Mutating an antibody against a four-helix bundle protein

The target is a four-helix bundle protein from Bacteroidota, possibly represented here by just one domain. The binding site spans helical surfaces and neighboring loops, and the binder is an antibody Fv.

Target sequence: MSTVGDIRLLSWVVDKLHEHKRKNKEQTNEAIASIHAAWSATYNYLRNEDGKYIPNEKLSNLWNEAARCTRLINAGLASQLQDKSRFWIHPELPRQNRILKLTEIMDEVERLNKKFIKKN

Starting antibody: VH: EVQLVESGGGLVQPGGSLRLSCAASGFEFFIADMSWVRQAPGKGLEWVSVIDAERIIDYADSVKGRFTISRHNSKNTLYLQMNSLRAEDTAVYYCARDSRSDDVWGQGTTVTVSS VL: DIVMTQSPSFLSASVGDRVTITCRASQGISSKYLAWYQQKPGKAPKLLIYAASSLASGVPSRFSGSGSGTEFTLTISSLQPEDFATYYCQQDQSYYPTTFGQGTKLEIK

Predicted complex (target, then binder):
Amino acid sequence: MSTVGDIRLLSWVVDKLHEHKRKNKEQTNEAIASIHAAWSATYNYLRNEDGKYIPNEKLSNLWNEAARCTRLINAGLASQLQDKSRFWIHPELPRQNRILKLTEIMDEVERLNKKFIKKN
Amino acid sequence: EVQLVESGGGLVQPGGSLRLSCAASGFEFFIADMSWVRQAPGKGLEWVSVIDAERIIDYADSVKGRFTISRHNSKNTLYLQMNSLRAEDTAVYYCARDSRSDDVWGQGTTVTVSS
Amino acid sequence: DIVMTQSPSFLSASVGDRVTITCRASQGISSKYLAWYQQKPGKAPKLLIYAASSLASGVPSRFSGSGSGTEFTLTISSLQPEDFATYYCQQDQSYYPTTFGQGTKLEIK
């Protein structure tokens, strides 16, 4: 095994690690963006005081999309976002778990962002 | 100025009902998570109920089925409907805005359940 | 439910003393959801410490918090006469009802 061959292999390994790290950051940013979209839509709905609380398919779909974007990065958070999606379909039904508050979701987003920044 | 003012406390017989109100001012009530916390005479703090901005509600086991929390966002008011009252419900009831860094409490309103 | 147990339940100390109050949770909790409150007689509770170690607005720097997992502490570095009060820890962990410790009554000698 030549010294030149070892240097080339090492450089290739370093490049692959950097590519992998960048890809995970983009997946994390996509998950964060989808959560922000669902959160903002929910905030605006609540601000308008649209009368009685009513099941809302549009909000449910946004929280479901956030769950799908998050699943490969943080399955626990994704499961909680799925529960919030289900809440917006059937808010009257008994719940197995406490549903995350909007403020708690933003805290988890901040934790997720810090975790992937530190890995970089 | 952020304020919470409870009202509706009083003396009531066992089995009776009472409705507490909490008037909020100085912040955006519609996005706030709101709770009731009580304190029996000479005792510690006991969480009673929470209603968040999305109207997700939870209750302490000791009051579940007897108490109903609600909010009226356009009036900036939180409510606690207390039914089937018992002597052990005697306490000062505090209204609180739940915040991770900057919570707000009212002065409390006293409920006495006595024959 | 997560049971919060404070130690001691009662404490008597002199002005200038360093005082430590301990809060133990029945299971591990995130420090983000651990708070300390001060309550003076006839008054509503006042937030002192949030997220286990962060000082609430307007709280004197002699108050500090630390801990993680199941054990947390509140420390008053130099006790002042106005610190006579009852102190509560609180957890508000996701998926669990909010619970308070039973309280620690601090008297000034």
């Amino acid at each position: 095994m030549s010294t030149v061959g070892d240097i080339r292999l090492l450089s290739w390994v370093v490049d692959k690690l950097h590519e992998h790290k960048r890809k995970n950051k983009e997946q994390t940013n996509e998950a964060i963006a989808s959560i922000h979209a669902a959160w903002s839509a929910t905030y605006n709905y609540l601000r308008n005081e649209d009368g009685k609380y009513i099941p809302n398919e549009k909000l449910s779909n946004l929280w479901n999309e956030a769950a799908r974007c998050t699943r490969l990065i943080n399955a626990g958070l994704a499961s909680q976002l799925q529960d919030k999606s289900r809440f917006w379909i059937h808010p009257e039904l008994p719940r197995q778990n406490r549903i995350l508050k909007l403020t708690e979701i933003m805290d988890e987003v901040e934790r997720l962002n810090k975790k992937f920044i530190k890995k970089n | 100025e952020v304020q919470l003012v409870e009202s509706g406390g009083g003396l009531v017989q066992p089995g009776g009902s009472l409705r507490l109100s909490c008037a909020a001012s100085g912040f955006e009530f519609f996005i706030a998570d709101m709770s009731w916390v009580r304190q029996a005479p000479g005792k510690g703090l006991e969480w009673v109920s929470v209603i968040d901005a999305e109207r997700i509600i939870d209750y302490a086991d000791s009051v579940k089925g007897r108490f109903t929390i609600s909010r009226h966002n356009s009036k900036n008011t939180l409510y606690l409907q207390m039914n089937s009252l018992r002597a052990e419900d005697t306490a000062v009831y505090y209204c609180a805005r739940d915040s991770r860094s900057d919570d707000v409490w009212g002065q409390g309103t006293t409920v006495t359940v006595s024959s | 439910d997560i049971v919060m147990t404070q130690s001691p339940s009662f404490l008597s100390a002199s002005v200038g003393d360093r005082v430590t109050i301990t809060c133990r949770a029945s299971q591990g909790i995130s420090s983000k959801y651990l708070a300390w409150y001060q309550q003076k007689p006839g008054k509503a509770p006042k937030l002192l410490i949030y997220a286990a170690s962060s000082l609430a607005s307007g709280v004197p720097s002699r108050f500090s918090g630390s801990g993680s997992g199941t054990e947390f502490t509140l420390t008053i570095s130099s006790l002042q006469p106005e610190d006579f009060a009852t102190y509560y820890c609180q957890q508000d962990q996701s998926y669990y009802p909010t619970t308070f410790g039973q309280g620690t009554k601090l008297e000034i000698k």

All structures and effects come from a prediction model, with no binding measured. Numbering runs sequentially along each chain. Antibody residues are marked heavy-chain or light-chain, and unmarked residues belong to the target. Each round mutates the parent sequence, meaning the best design so far.

Round 1 makes heavy-chain E54W, and the antibody is predicted to bind far less tightly. The original CDR-H2 glutamate lies against T42, K84, W88 and L102, forming a salt bridge with K84 and a hydrogen bond to W88. The variant has no reliable pose, plausibly because tryptophan is bulky and cannot pair with the lysine's charge.

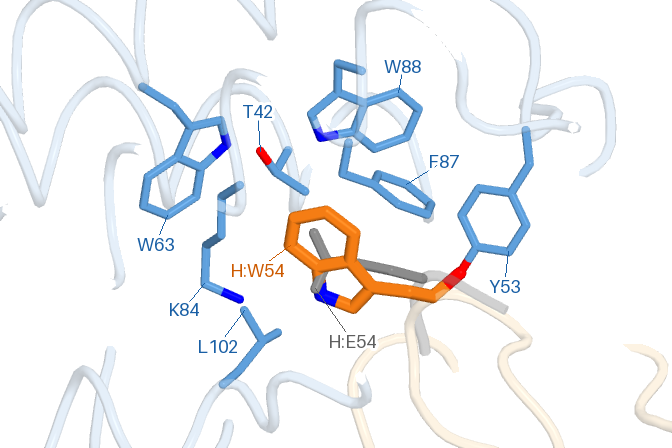
Heavy-chain E54W near K84, W88 and L102, with the old side chain gray, the new one orange and target residues blue. In every panel, a dashed line is a polar contact in that particular model; the text counts only contacts that most of the models share.

In round 2, the heavy-chain A53W/E54D variant is thought to be much less able to bind. Again the model cannot place the antibody with confidence. Aspartate keeps the charge but may be too short for K84 and W88, while tryptophan may crowd a spot where alanine only grazes L46. Either could be responsible.

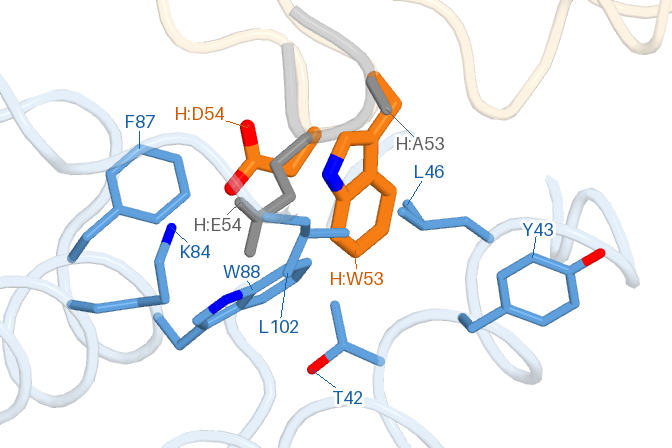
Heavy-chain A53W/E54D laid onto the parent's pose, near L46, K84 and W88.

For round 3, the model suggests that light-chain S30D leaves affinity about where it was. The serine has no consistent partner, and the aspartate merely brushes R111, apparently too peripheral to matter. Heavy-chain D33 gains a hydrogen bond to T103, but the starting antibody remains the parent sequence.

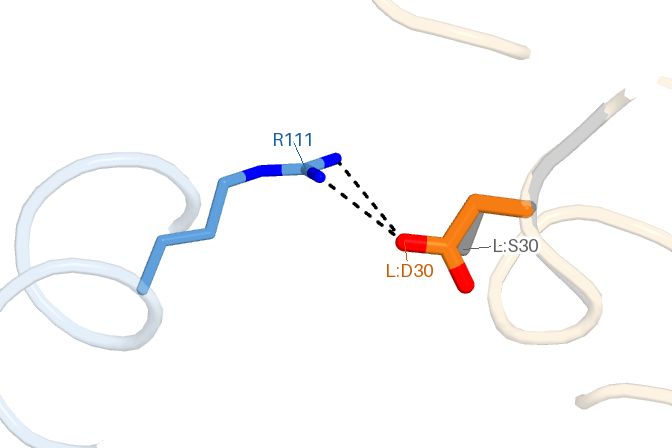
Light-chain S30D near R111, with the parent laid onto the new pose.

Following heavy-chain R55F/S101K in round 4, the antibody is expected to bind more tightly. Where arginine only skims Y53, phenylalanine settles against L46, E49, G51, K52 and Y53. The new lysine, like the serine before it, makes no lasting contact. The ring's packing is the likelier cause, though this round cannot separate the two. Both mutations are kept.

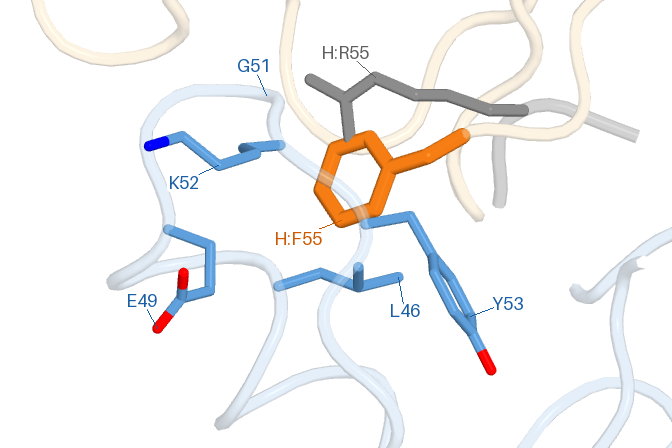
Heavy-chain R55F beside L46, E49, G51, K52 and Y53.

Round 5 tests heavy-chain I56W with light-chain Y95S, and the variant is predicted to be better able to bind. Tryptophan meets F87 and I99 just as isoleucine does, while serine trades the tyrosine's packing on R98 for glancing contact with Q96, N97 and R98. These contacts do not explain the gain. Both mutations enter the parent sequence.

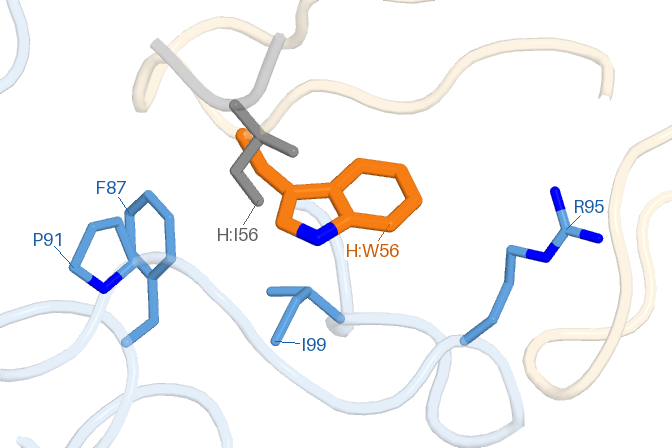
Heavy-chain I56W near F87, P91, R95 and I99.

In round 6, heavy-chain F55L with light-chain S95I/Y96R lowers the modelled affinity. Leucine touches Y53 and F87 but gives up the ring's other partners, and both light-chain positions lose their faint contacts. The pose shifts, taking heavy-chain E54 off T42 and W88 and heavy-chain W56 off F87. New contacts elsewhere apparently fail to compensate, and the parent sequence stands.

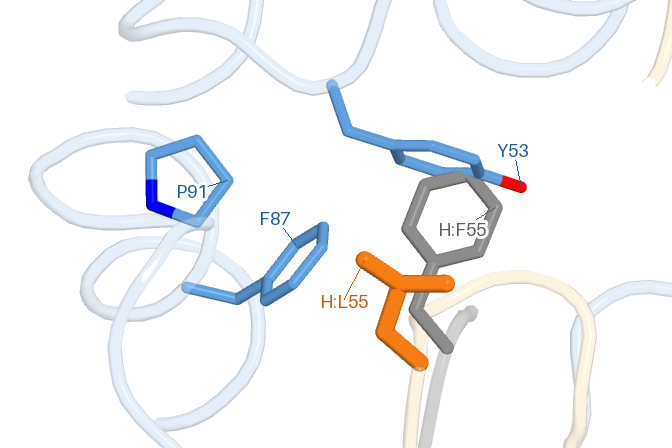
Heavy-chain F55L near Y53 and F87, with the parent laid onto the new pose.

Following heavy-chain D33H and light-chain S94E in round 7, binding is expected to be weaker. Histidine still touches K101 but lacks the aspartate's hydrogen bond to T103, and glutamate loses the serine's backbone-to-backbone hydrogen bond with R98. As the pose moves, heavy-chain N73 also releases D50. The lost hydrogen bonds may explain the decline, and neither mutation is kept.

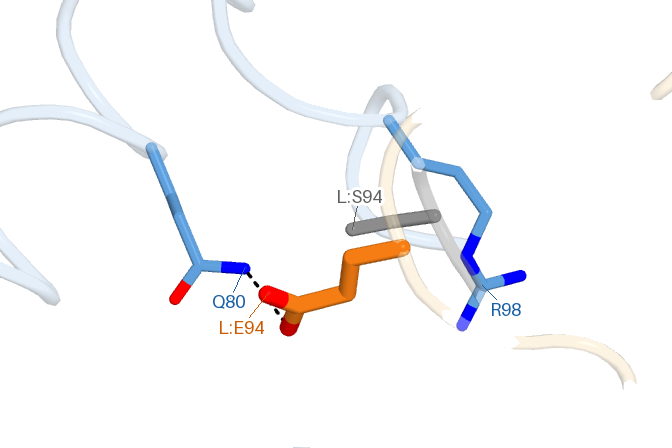
Light-chain S94E near Q80 and R98, with the parent laid onto the new pose.

The heavy-chain D33I/R100I variant of round 8 is thought to be far less able to bind, and it yields no trustworthy pose. In the parent sequence, the aspartate contacts K101 and hydrogen bonds to T103, while the arginine forms a salt bridge with E104. Isoleucine offers neither polar interaction, so it probably suits this charged surface poorly at one or both positions.

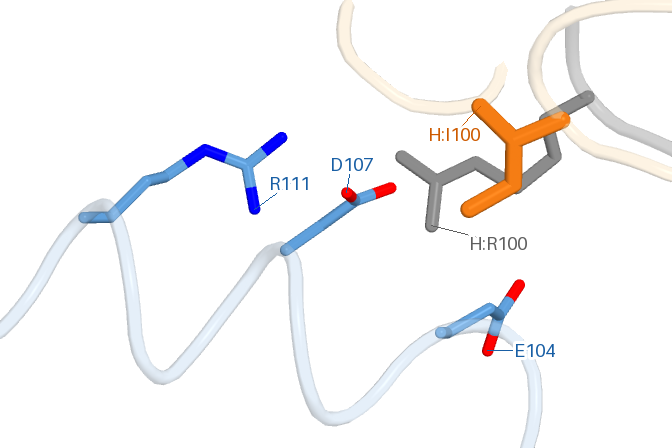
Heavy-chain R100I laid onto the parent's pose, near E104, D107 and R111.

For round 9, the model suggests that heavy-chain W56F leaves affinity higher than before. Phenylalanine retains F87 and I99 and adds R95. Light-chain S95 and Y96 now also rest on I99, with the serine hydrogen bonding to its backbone. The smaller ring may let this loop sit closer to the antibody. The variant becomes the parent sequence.

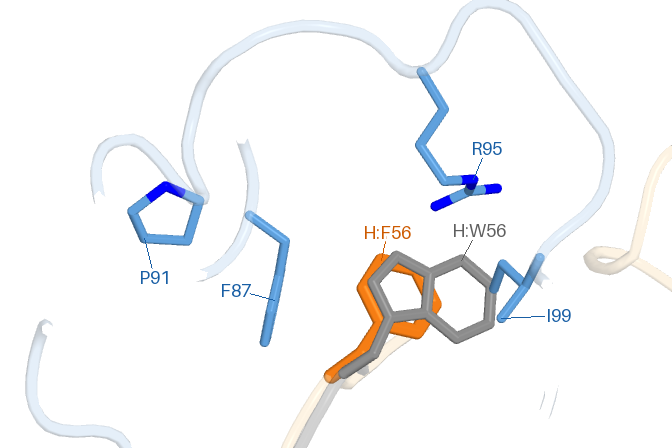
Heavy-chain W56F near F87, R95 and I99.

Following heavy-chain F55R in round 10, the antibody is predicted to bind much less tightly. Arginine keeps only Y53 of the ring's partners, and in the shifted pose heavy-chain E54 leaves T42 and W88 while heavy-chain F56 leaves F87. This lone reversion supports phenylalanine as the source of the gain in round 4 and suggests that it holds its neighbors in place.

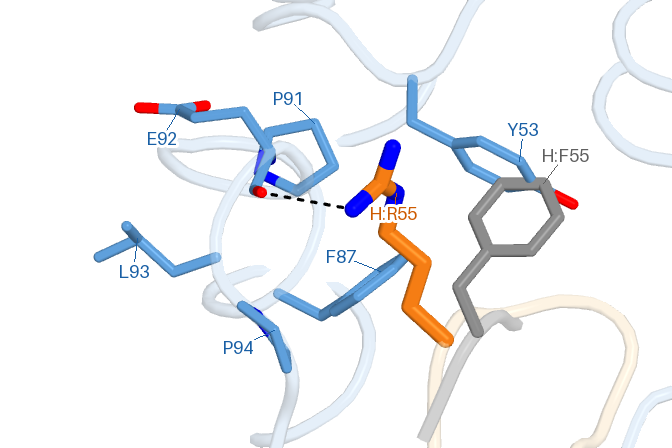
Heavy-chain F55R near Y53, F87 and P91, with the parent laid onto the new pose.

Round 11 combines heavy-chain F55R with light-chain K32Y/S94L, and the variant is expected to be far less able to bind. Tyrosine hydrogen bonds to E108, and leucine finds I99 and L100. Arginine, however, reaches only Y53 and F87, and the heavy-chain losses of round 10 recur. The reversion could account for the whole drop, so the light-chain pair cannot be judged here.

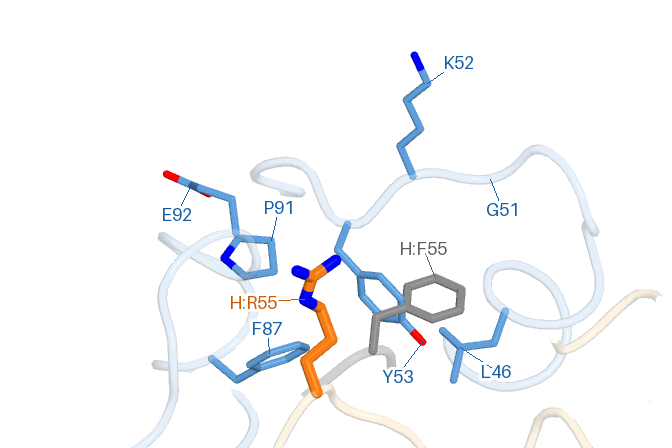
Heavy-chain F55R near L46, K52, Y53 and F87.

In round 12, the model suggests that light-chain Y33R/S95P reduces affinity. Arginine replaces the tyrosine's packing on R98 with a like-charge approach, and it pairs with E104 while heavy-chain R100 loses that salt bridge. Proline, lacking a hydroxyl, gives up the serine's hydrogen bond to I99, and packing on I99 fades too. Either mutation may contribute, and the parent sequence is unchanged.

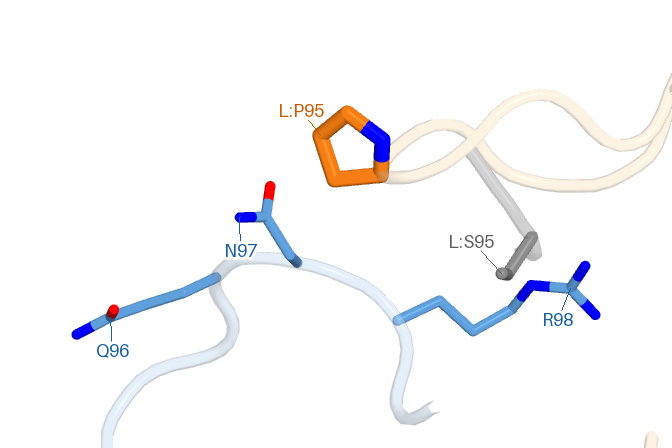
Light-chain S95P near Q96, N97 and R98, with the parent laid onto the new pose.

Following heavy-chain F30Y/F55H and light-chain D92A in round 13, predicted binding is far weaker. Tyrosine gains a hydrogen bond to R47 but loses L46, histidine retains only Y53, and alanine forfeits the aspartate's salt bridge and backbone hydrogen bond with R98. The pose shifts once more. The effects cannot be separated, although histidine's reduced packing echoes that of leucine and arginine at the same position.

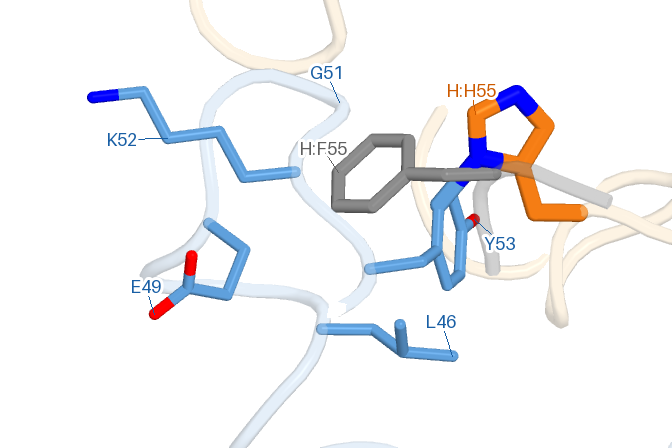
Heavy-chain F55H near L46, G51, K52 and Y53.

Round 14 joins heavy-chain D52T to light-chain K32Y/S94L, and the variant is thought to be better able to bind. Tyrosine replaces a lysine lying close to the like-charged R111, packs against E104 and D107, and hydrogen bonds to D107. Leucine, where serine has no stable contact, nestles among Q80, N97, R98 and L100 and makes a backbone hydrogen bond with R98. Threonine merely exchanges a light touch on I99 for one on K101. Although heavy-chain R100 loses E104, the light-chain contacts plausibly outweigh this. All three mutations are kept, with none tested alone.

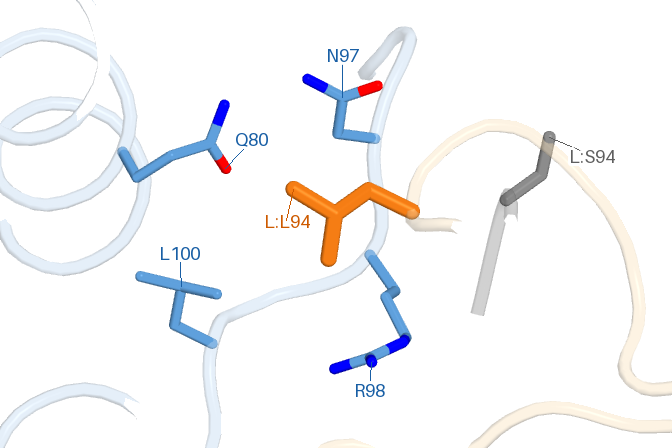
Light-chain S94L among Q80, N97, R98 and L100.

This variant is the best overall, with a confidently modelled interface and predicted binding far stronger than at the start. It carries heavy-chain D52T/R55F/I56F/S101K and light-chain K32Y/S94L/Y95S.

Final antibody: VH: EVQLVESGGGLVQPGGSLRLSCAASGFEFFIADMSWVRQAPGKGLEWVSVITAEFFIDYADSVKGRFTISRHNSKNTLYLQMNSLRAEDTAVYYCARDSRKDDVWGQGTTVTVSS VL: DIVMTQSPSFLSASVGDRVTITCRASQGISSYYLAWYQQKPGKAPKLLIYAASSLASGVPSRFSGSGSGTEFTLTISSLQPEDFATYYCQQDQLSYPTTFGQGTKLEIK

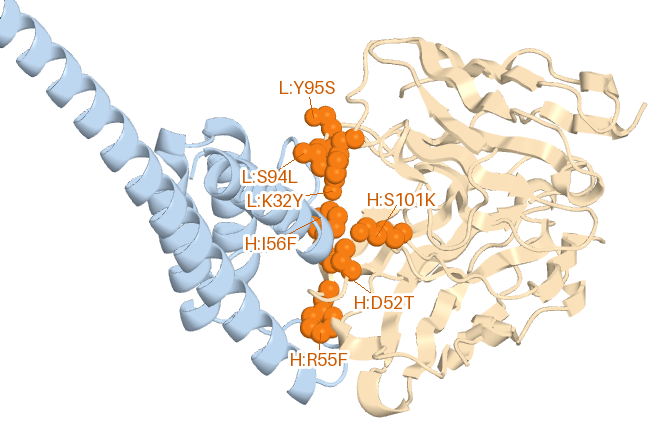
The final complex, with the target pale blue, the antibody pale orange and side chains that differ from the start as orange spheres.

The predictions favor a CDR-H2 core of three heavy-chain residues: E54 reaching K84 and W88, F55 covering L46 and the loop around Y53, and F56 against F87 and I99. Heavy-chain F30 and I31 pack on Y43 throughout the starting and final poses. On the charged surface, the favored design places acidic heavy-chain D33 and D98 at K101, acidic light-chain D92 at R98 and K101, and basic heavy-chain R100 at D107. With less certain individual credit, it adds an aromatic light-chain Y32 over E104 and D107 and a hydrophobic light-chain L94 beside L100. The clearest things to avoid are tryptophan at heavy-chain 54 and arginine at heavy-chain 55, and tryptophan at heavy-chain 56 is second to phenylalanine. Combined mutations also caution against other replacements at heavy-chain 54 and 55, and against stripping the charges that face R98, K101 and the acidic helix.